The surface this binder covers is a run of short helices and loops near the C-terminus of a DUF6998 domain-containing protein from Pseudomonadota. It mixes charged and polar side chains with a few nonpolar ones. The binder is an antibody Fv.

Target sequence: MESIFPGRKFTLDGHLVGSIGEVAAAYIFDLDLNPASTMGHDARSRCGRNVEIKLTQGRSVAIRHEPEHLIVLHRPIGGPLRVVFNGPGSLAWTAAGRMQKNGQRPISLSRLSQISQDVTPEGRLPEVREPPV

Starting binder: VH: DVKLVESGGGLVKLGGSLKLSCAASGFTISEYWMSWVRQTPEKRLELVAVITATLGRTYYPDTVKGRFTISRDNAQNTLYLQMSSLKSEDTALYYCARIVGKQDQAMDYWGQGTTLTVSS VL: DVVMTQTPLSLPVSLGDQASISCRSSQSLLASEGIYALHWYLQKPGQSPKLLIYKASTRASGVPDRFSGSGSGTDFTLKISRVEAEDLGVYFCSQGFKFPLTFGGGTKLEIK

Computed backbone of the complex, before any changes:
């Protein structure tokens, strides 16, 4: 990861998982990562969309606000990284579960895979590289 | 074998209504984006409706929005186009077409078409 | 809407000639690295349109290799290296990138 993105420092625990997701998404989709202090979204696309990035090894993710664009990556334990969702945040927000006490709405990876089939080509960000191993 | 067969075309007065059908075989219509495309007497091709695979979301160009409704019956494997408030410019040969390709949306199979004529 | 402009509108040829048809879009059709949402259809006399070329350059199943597609961004070309009688009809380009999906005005390939 650092050899691909030499200016980016990886942190331990939850910050490490989030940083791996952001770096992987930036690699696959050619994103400009925001500084860690930036509020509201993780990156910006080449075409100027604000991008929220989620990575999980589990079965669901949670979203706090409706993102303009959402990328969800899955890395099953012992398995390859995959893109589960790449599309308008409104599709995920509409399909997400109830707001929980922590201010987030859960959405399963299976639900994200279903709604991904309804994303238009213009609504996707181009994948410019294969997901890293 | 993939096959699409349209039916239900005919002669309709201005302001009238008509429902077209498209019977699909060789594939499950709910697994694909499906569309209606019309060919005008001038031979121009125009999309008139799309229904998405999983969520069944519908999309219409402004020229028919509010007048046309695409729908499907997954048990009958049949696509429909309900048309109302028909205008003379709706006179055309109507095709159903299957849409493929998440990145590029090509129409890989077309039916033979059914003709709508709108008269005064 | 994405405007698709085809030239020429009519293309008279002799059998065995090379034919070239141009399609221009009002915006880029780049969907992903190396993938353009630009397609070609052939409508033979009395038939429905059939997919000929998709993603600008990939031939559909059963399409002879005398058909080739090329181009990028907004400018695309369909070439037929040696026209045969079965190639006659109307050729349409189409974009599959942005709703509503739109078509070019057609190019009629016909015998001189």
């Amino acid at each position: 990861m650092e050899s691909i993105f030499p200016g980016r420092k990886f942190t331990l625990d939850g910050h490490l998982v989030g940083s791996i997701g952001e770096v992987a998404a930036a690699y696959i989709f050619d994103l400009d990562l925001n500084p860690a202090s930036t509020m509201g979204h993780d990156a910006r696309s080449r075409c100027g969309r604000n991008v929220e990035i989620k990575l999980t090894q589990g079965r669901s993710v949670a979203i706090r606000h409706e993102p303009e664009h959402l990328i969800v990556l899955h890395r099953p334990i012992g398995g390859p990284l995959r893109v589960v969702f790449n599309g308008p945040g409104s599709l995920a927000w509409t399909a997400a579960g109830r707001m929980q006490k922590n201010g987030q709405r859960p959405i399963s990876l299976s639900r994200l895979s279903q709604i991904s089939q309804d994303v238009t080509p213009e609504g996707r960000l181009p994948e410019v590289r294969e997901p890293p191993v | 074998d993939v096959k699409l067969v349209e039916s239900g075309g005919g002669l309709v007065k201005l302001g009238g209504s008509l429902k077209l059908s498209c019977a699909a075989s060789g594939f499950t219509i709910s697994e694909y984006w499906m569309s209606w495309v019309r060919q005008t007497p001038e031979k121009r091709l125009e999309l008139v409706a799309v229904i998405t695979a999983t969520l069944g979301r519908t999309y219409y160009p402004d020229t028919v929005k509010g007048r046309f409704t695409i729908s499907r019956d997954n048990a009958q494997n049949t696509l429909y186009l309900q048309m109302s408030s028909l205008k003379s410019e709706d006179t055309a040969l109507y095709y159903c077409a299957r849409i493929v390709g998440k990145q590029d949306q090509a129409m890989d199979y077309w039916g033979q078409g059914t003709t709508l004529t709108v008269s005064s | 809407d994405v405007v698709m402009t085809q030239t020429p509108l009519s293309l008279p040829v002799s059998l065995g000639d090379q034919a070239s048809i141009s399609c221009r879009s009002s915006q880029s059709l780049l969907a992903s690295e190396g993938i353009y949402a630009l397609h070609w259809y052939l409508q033979k006399p009395g038939q429905s349109p059939k997919l000929l070329i998709y993603k600008a350059s990939t031939r559909a199943s059963g399409v002879p290799d005398r058909f080739s597609g090329s181009g990028s961004g907004t400018d695309f070309t369909l070439k037929i290296s040696r026209v045969e009688a079965e190639d006659l009809g109307v050729y349409f380009c189409s974009q599959g990138f942005k709703f509503p999906l739109t078509f070019g005005g057609g190019t009629k390939l016909e015998i001189k």

All structures and binding effects here are computed by a model, and none is measured. Heavy- and light-chain residues carry the prefixes H: and L:, target residues carry none, and numbering is sequential along each chain, with no antibody scheme applied.

At the start, CDR-H2 gathers around Asp118 and H:Trp33 lies along Gln117 to Thr120. CDR-H3 reaches Pro121 and Arg124, while CDR-L3 meets Pro121 and Glu122. Each new design is compared with the working design, the best so far.

The first design changes H:valine 100 to aspartate in CDR-H3, and honestly, the prediction looks like an improvement. Neither side chain keeps steady contact with the target. Further along the loop, however, H:Lys102 lets go of Arg124, and H:Asp104 forms a salt bridge with it while replacing H:Gln105 against Pro121. The edit may act indirectly, by shifting the loop. It enters the working design.

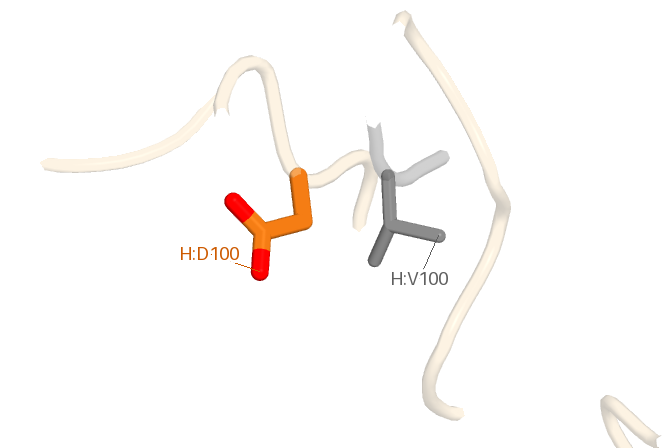
H:valine 100 to aspartate, with the old side chain gray and the new one orange; target residues, blue in these close-ups, are too distant to appear. Here and below, any dashes link polar atoms that lie close in one sampled model; the text goes by what most predictions agree on, which may be fewer bonds.

The binder with H:threonine 54 to valine, in CDR-H2, is predicted to bind more tightly than the working design. Valine has threonine's shape, with a methyl in place of the hydroxyl. It gives up a hydrogen bond to the Gln114 backbone but stays against Gln114 and Ile115, adds contact with Gln117 and Asp118, and keeps its backbone bond to Asp118. A snug nonpolar fit seems worth more here than the hydroxyl. The edit is kept.

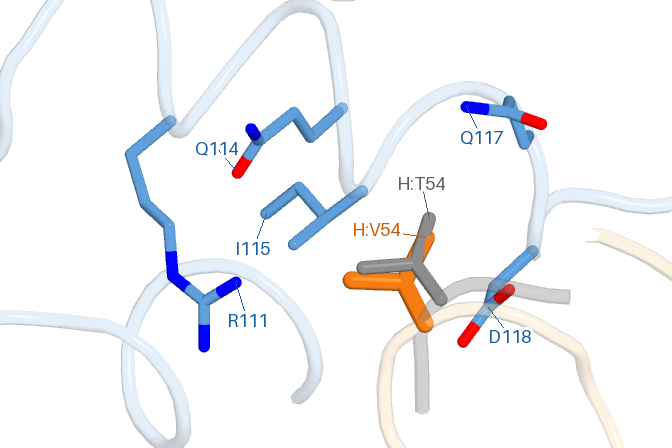
H:threonine 54 to valine, beside Arg111, Gln114, Ile115, Gln117 and Asp118.

According to the structural model, changing H:threonine 52 to phenylalanine leaves binding about the same. The ring still touches Asp118 but cannot supply threonine's hydrogen bond to the carboxylate. New contacts elsewhere, including H:Trp33 with Val119 and H:Leu55 with Thr94, may compensate. Threonine stays.

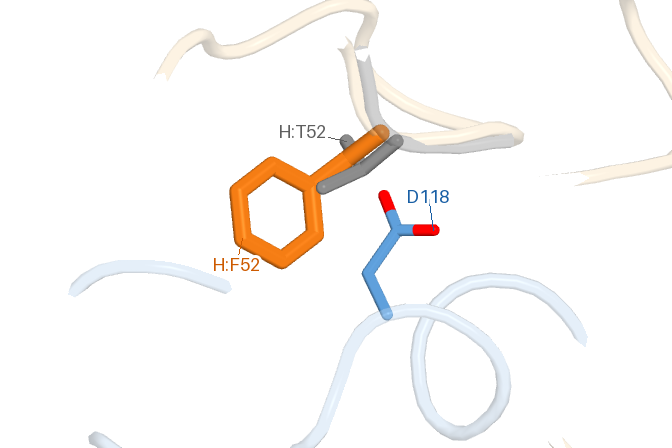
H:threonine 52 to phenylalanine, beside Asp118.

Where H:alanine 53 to glutamate and H:aspartate 104 to glutamate are made together, predicted affinity is preserved. H:Glu53 reaches Gln117, but H:Val54 loses its own contact there. H:Glu104 repeats what aspartate does, resting on Pro121 and pairing with Arg124. The interface gains little that is new, and neither edit is kept.

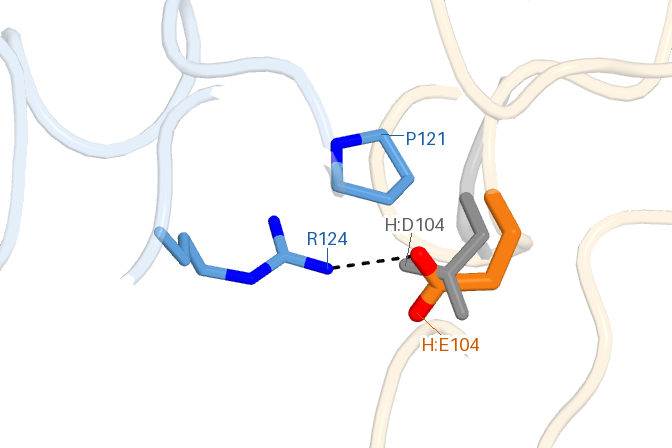
H:aspartate 104 to glutamate, with Pro121 and Arg124.

Next come H:alanine 53 to lysine and H:glycine 101 to threonine; relative to the working design, predicted binding improves. Lysine lies along Gln117 and hydrogen-bonds to it, which glutamate does not do, and the backbone bond to Asp118 survives. H:Val54 again yields Gln117, while H:Trp33 gains Val119. H:Thr101 only grazes Gln117, like the glycine before it, though it could stiffen CDR-H3. The new hydrogen bond is a plausible cause, but the credit belongs to the pair, and both edits are carried forward.

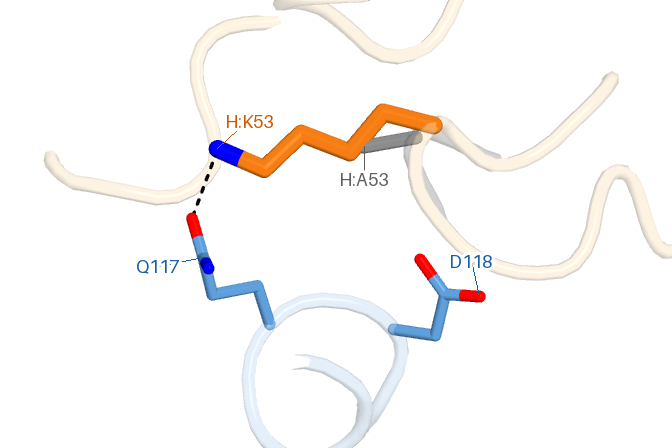
H:alanine 53 to lysine, with Gln117 and Asp118.

Honestly, changing L:glutamate 33 to lysine in CDR-L1 looks like a wash in the prediction. Neither residue has a steady partner on the target, which probably explains why reversing the charge matters so little. Glutamate stays.

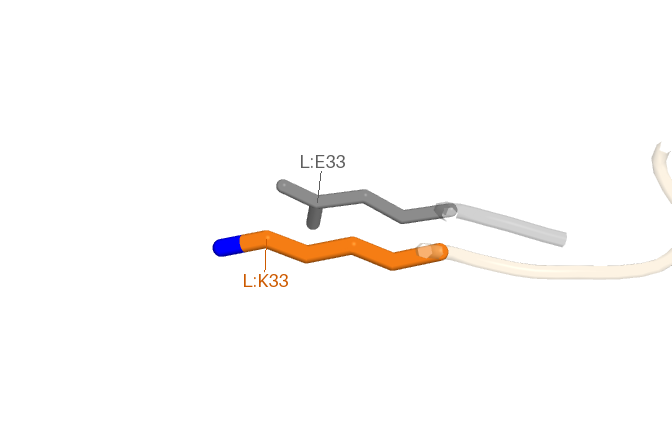
L:glutamate 33 to lysine, with no target residue near enough to draw.

The binder with both L:alanine 31 to glycine and L:glutamate 33 to lysine is expected to bind about as well as the working design. This time the lysine forms a salt bridge with Glu127, and L:Ser32 makes a backbone-to-backbone bond there. But glycine loses most of alanine's contact with Pro121, and H:Asp104 parts from Arg124. Gains and losses appear to cancel, and the pair is set aside.

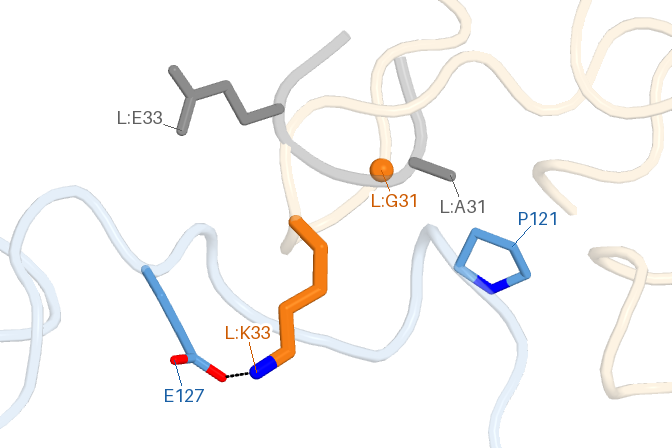
L:alanine 31 to glycine and L:glutamate 33 to lysine, with Pro121 and Glu127.

According to the model, L:alanine 37 to valine together with L:phenylalanine 99 to leucine leaves binding essentially unaffected. The larger valine settles against Pro121, which alanine only brushes, but L:Ala31 loses that proline and H:Trp33 loses Val119. Leucine covers Thr120 as phenylalanine does, suggesting that this spot needs no aromatic ring. Neither edit is adopted.

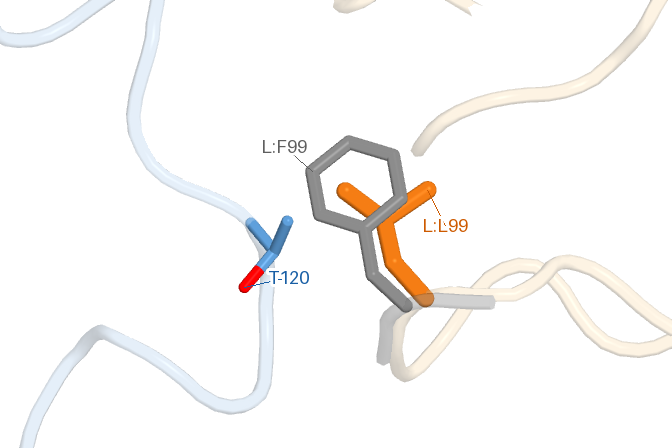
L:phenylalanine 99 to leucine, next to Thr120.

Where L:glycine 96 is changed to valine, in CDR-L3, predicted affinity slips. Both residues only skim Pro121, so the added bulk buys nothing. Meanwhile H:Asp104 loses Pro121 and Arg124, and L:Ala31 loses Pro121 too. A branched side chain may crowd the loops around the proline, or strain a backbone shape that glycine allows. Glycine stays.

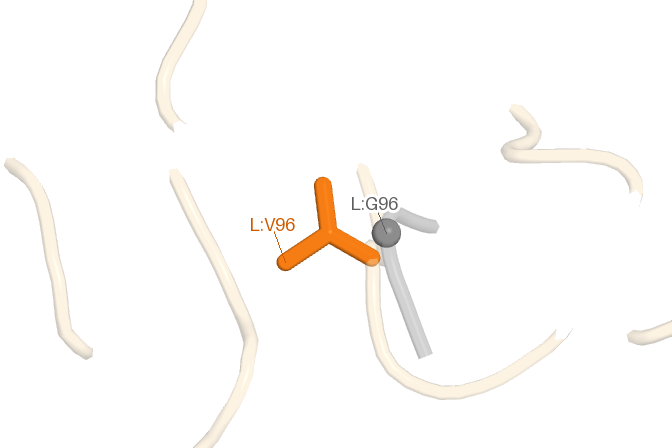
L:glycine 96 to valine, with no target residue close enough to show.

For L:leucine 101 to phenylalanine, predicted binding persists unchanged. The ring reaches Thr120, which leucine does not steadily touch. H:Trp33 and L:Phe99 already cover that threonine, so another neighbor may have little left to bury. The working design keeps leucine.

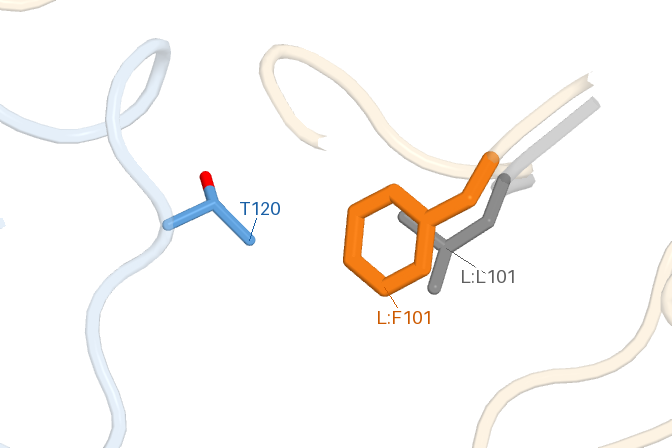
L:leucine 101 to phenylalanine, next to Thr120.

Honestly, the design with H:valine 54 to isoleucine and H:glutamine 105 to tyrosine looks like a step backward in the model. Isoleucine keeps valine's contacts and adds Gln117. Where glutamine sits loosely by Val119 to Pro121, tyrosine presses on Pro121 and hydrogen-bonds to Arg124 and the Val119 backbone. H:Tyr59 and L:Phe99 gain contacts too. However, H:Asp104 loses Pro121 and Arg124, and L:Ala31 loses Pro121, just as with valine at L:96. Crowding around the proline is a possible cause, but the two edits cannot be separated. Both are dropped.

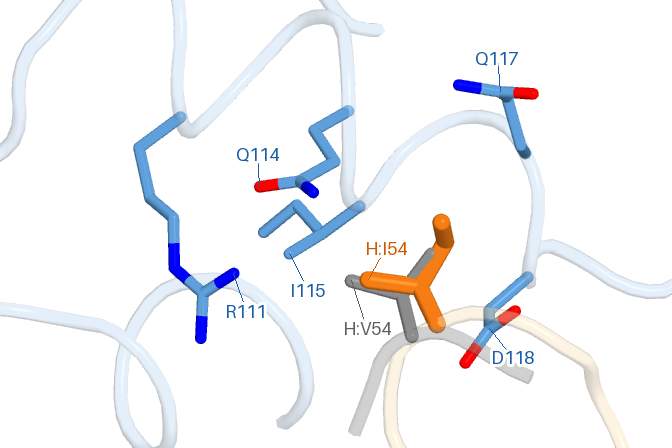
H:valine 54 to isoleucine, beside Arg111, Gln114, Ile115, Gln117 and Asp118.

The binder with H:aspartate 104 to glycine is predicted to bind about as tightly as the working design. Removing the side chain removes both its Arg124 salt bridge and its contact with Pro121, although H:Gln105 moves onto the proline. The salt bridge therefore seems dispensable, perhaps because water competes well for these charges, and its loss alone is unlikely to explain the earlier setbacks. Aspartate remains.

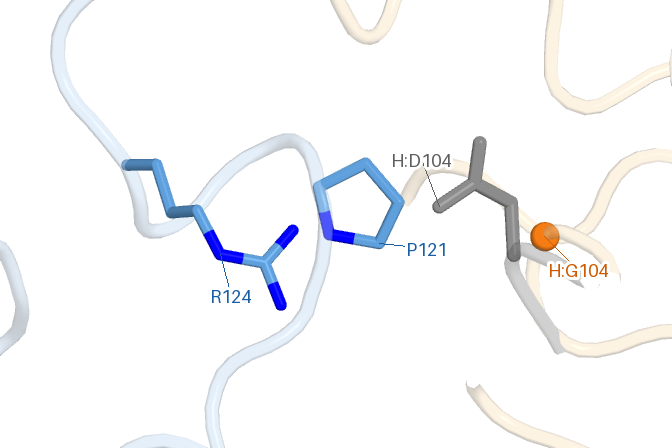
H:aspartate 104 to glycine, with Pro121 and Arg124.

According to the structural model, combining H:aspartate 104 to glutamate with L:alanine 37 to valine makes no real difference to binding. Glutamate holds Arg124 but leaves Pro121. L:Val37 and H:Gln105 close in on the proline as L:Ala31 withdraws, and L:Lys98 forms a salt bridge with Glu122. Pro121 appears simply to swap neighbors, and neither edit is kept.

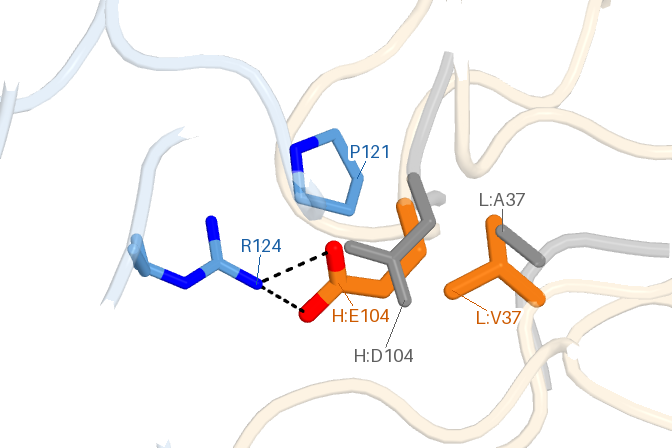
H:aspartate 104 to glutamate and L:alanine 37 to valine, with Pro121 and Arg124.

Where H:lysine 53 to arginine joins L:phenylalanine 99 to methionine, computed affinity holds steady. Arginine, another long hydrogen-bond donor, reproduces lysine's contacts with Gln117 and Asp118. Methionine makes only glancing contact with Thr120, a loss perhaps offset by a salt bridge between L:Lys98 and Glu122. The working design is unchanged.

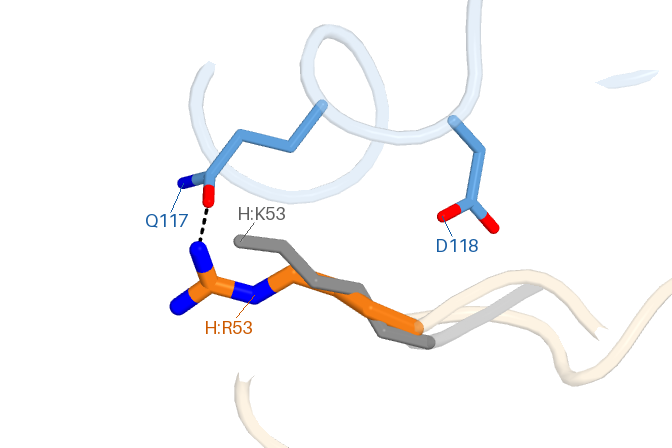
H:lysine 53 to arginine, with Gln117 and Asp118.

With H:glutamine 105 to leucine, predicted binding stays level. Leucine rests against Thr120 and Pro121, where glutamine makes only light contact, and unlike the design containing tyrosine, this one displaces no neighbors. The contacts do not explain why the closer fit brings no gain. Glutamine stays.

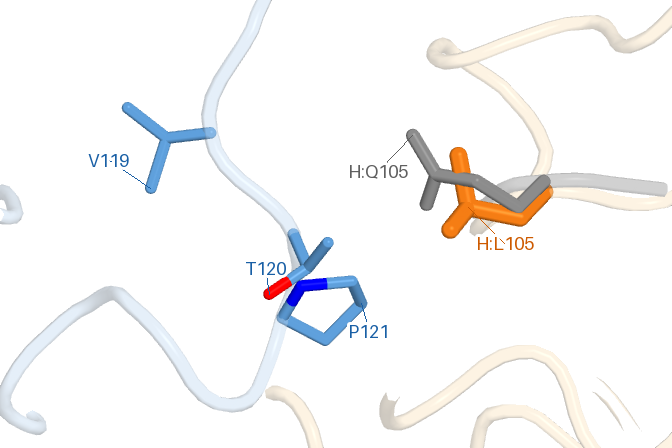
H:glutamine 105 to leucine, beside Val119, Thr120 and Pro121.

Honestly, H:arginine 57 to leucine in CDR-H2 looks like an even trade in the prediction. Both side chains lean on Leu91, which suggests that arginine serves here through its hydrocarbon stretch and that its charge matters little. Arginine is retained.

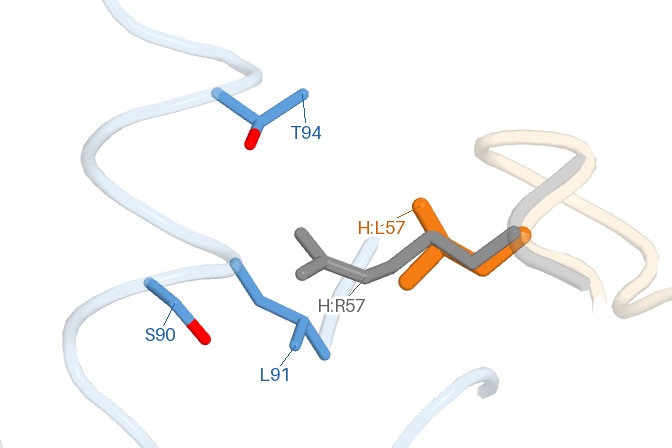
H:arginine 57 to leucine, near Ser90, Leu91 and Thr94.

The best design overall carries H:alanine 53 to lysine, H:threonine 54 to valine, H:valine 100 to aspartate and H:glycine 101 to threonine. It is predicted to bind far better than the starting binder, and the model is confident in its interface.

Final binder: VH: DVKLVESGGGLVKLGGSLKLSCAASGFTISEYWMSWVRQTPEKRLELVAVITKVLGRTYYPDTVKGRFTISRDNAQNTLYLQMSSLKSEDTALYYCARIDTKQDQAMDYWGQGTTLTVSS VL: DVVMTQTPLSLPVSLGDQASISCRSSQSLLASEGIYALHWYLQKPGQSPKLLIYKASTRASGVPDRFSGSGSGTDFTLKISRVEAEDLGVYFCSQGFKFPLTFGGGTKLEIK

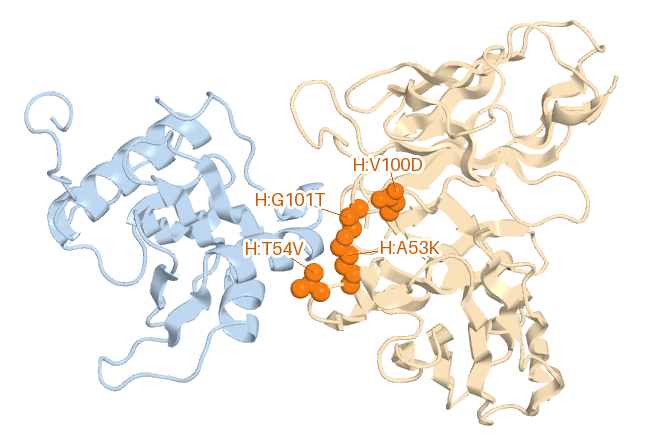
The whole final complex, with the target pale blue, the binder pale orange and the side chains that differ from the start as orange spheres.

The predictions favor a binder that grips Gln114 to Asp118 through CDR-H2. The backbone of H:53 to H:55 hydrogen-bonds to Asp118, as does H:Thr52, although phenylalanine is tolerated there. H:54 favors compact, nonpolar valine against Gln114 and Ile115, and a long donor such as lysine or arginine suits H:53 beside Gln117. H:Leu55 and H:57 offer hydrocarbon surface to Leu91, while H:Trp33 and L:Phe97 hold the stretch from Gln117 to Glu122, though these two aromatic residues and H:Leu55 are untested by edits. In CDR-H3, the predictions favor aspartate at H:100, apparently for an indirect effect, and threonine at H:101 as tested alongside H:Lys53.

Extra packing on Thr120 and salt bridges to Arg124, Glu122 or Glu127 bring no clear predicted benefit. What to avoid is bulk that unsettles the loops around Pro121: the predictions favor keeping glycine at L:96 and steering clear of tyrosine at H:105 combined with isoleucine at H:54.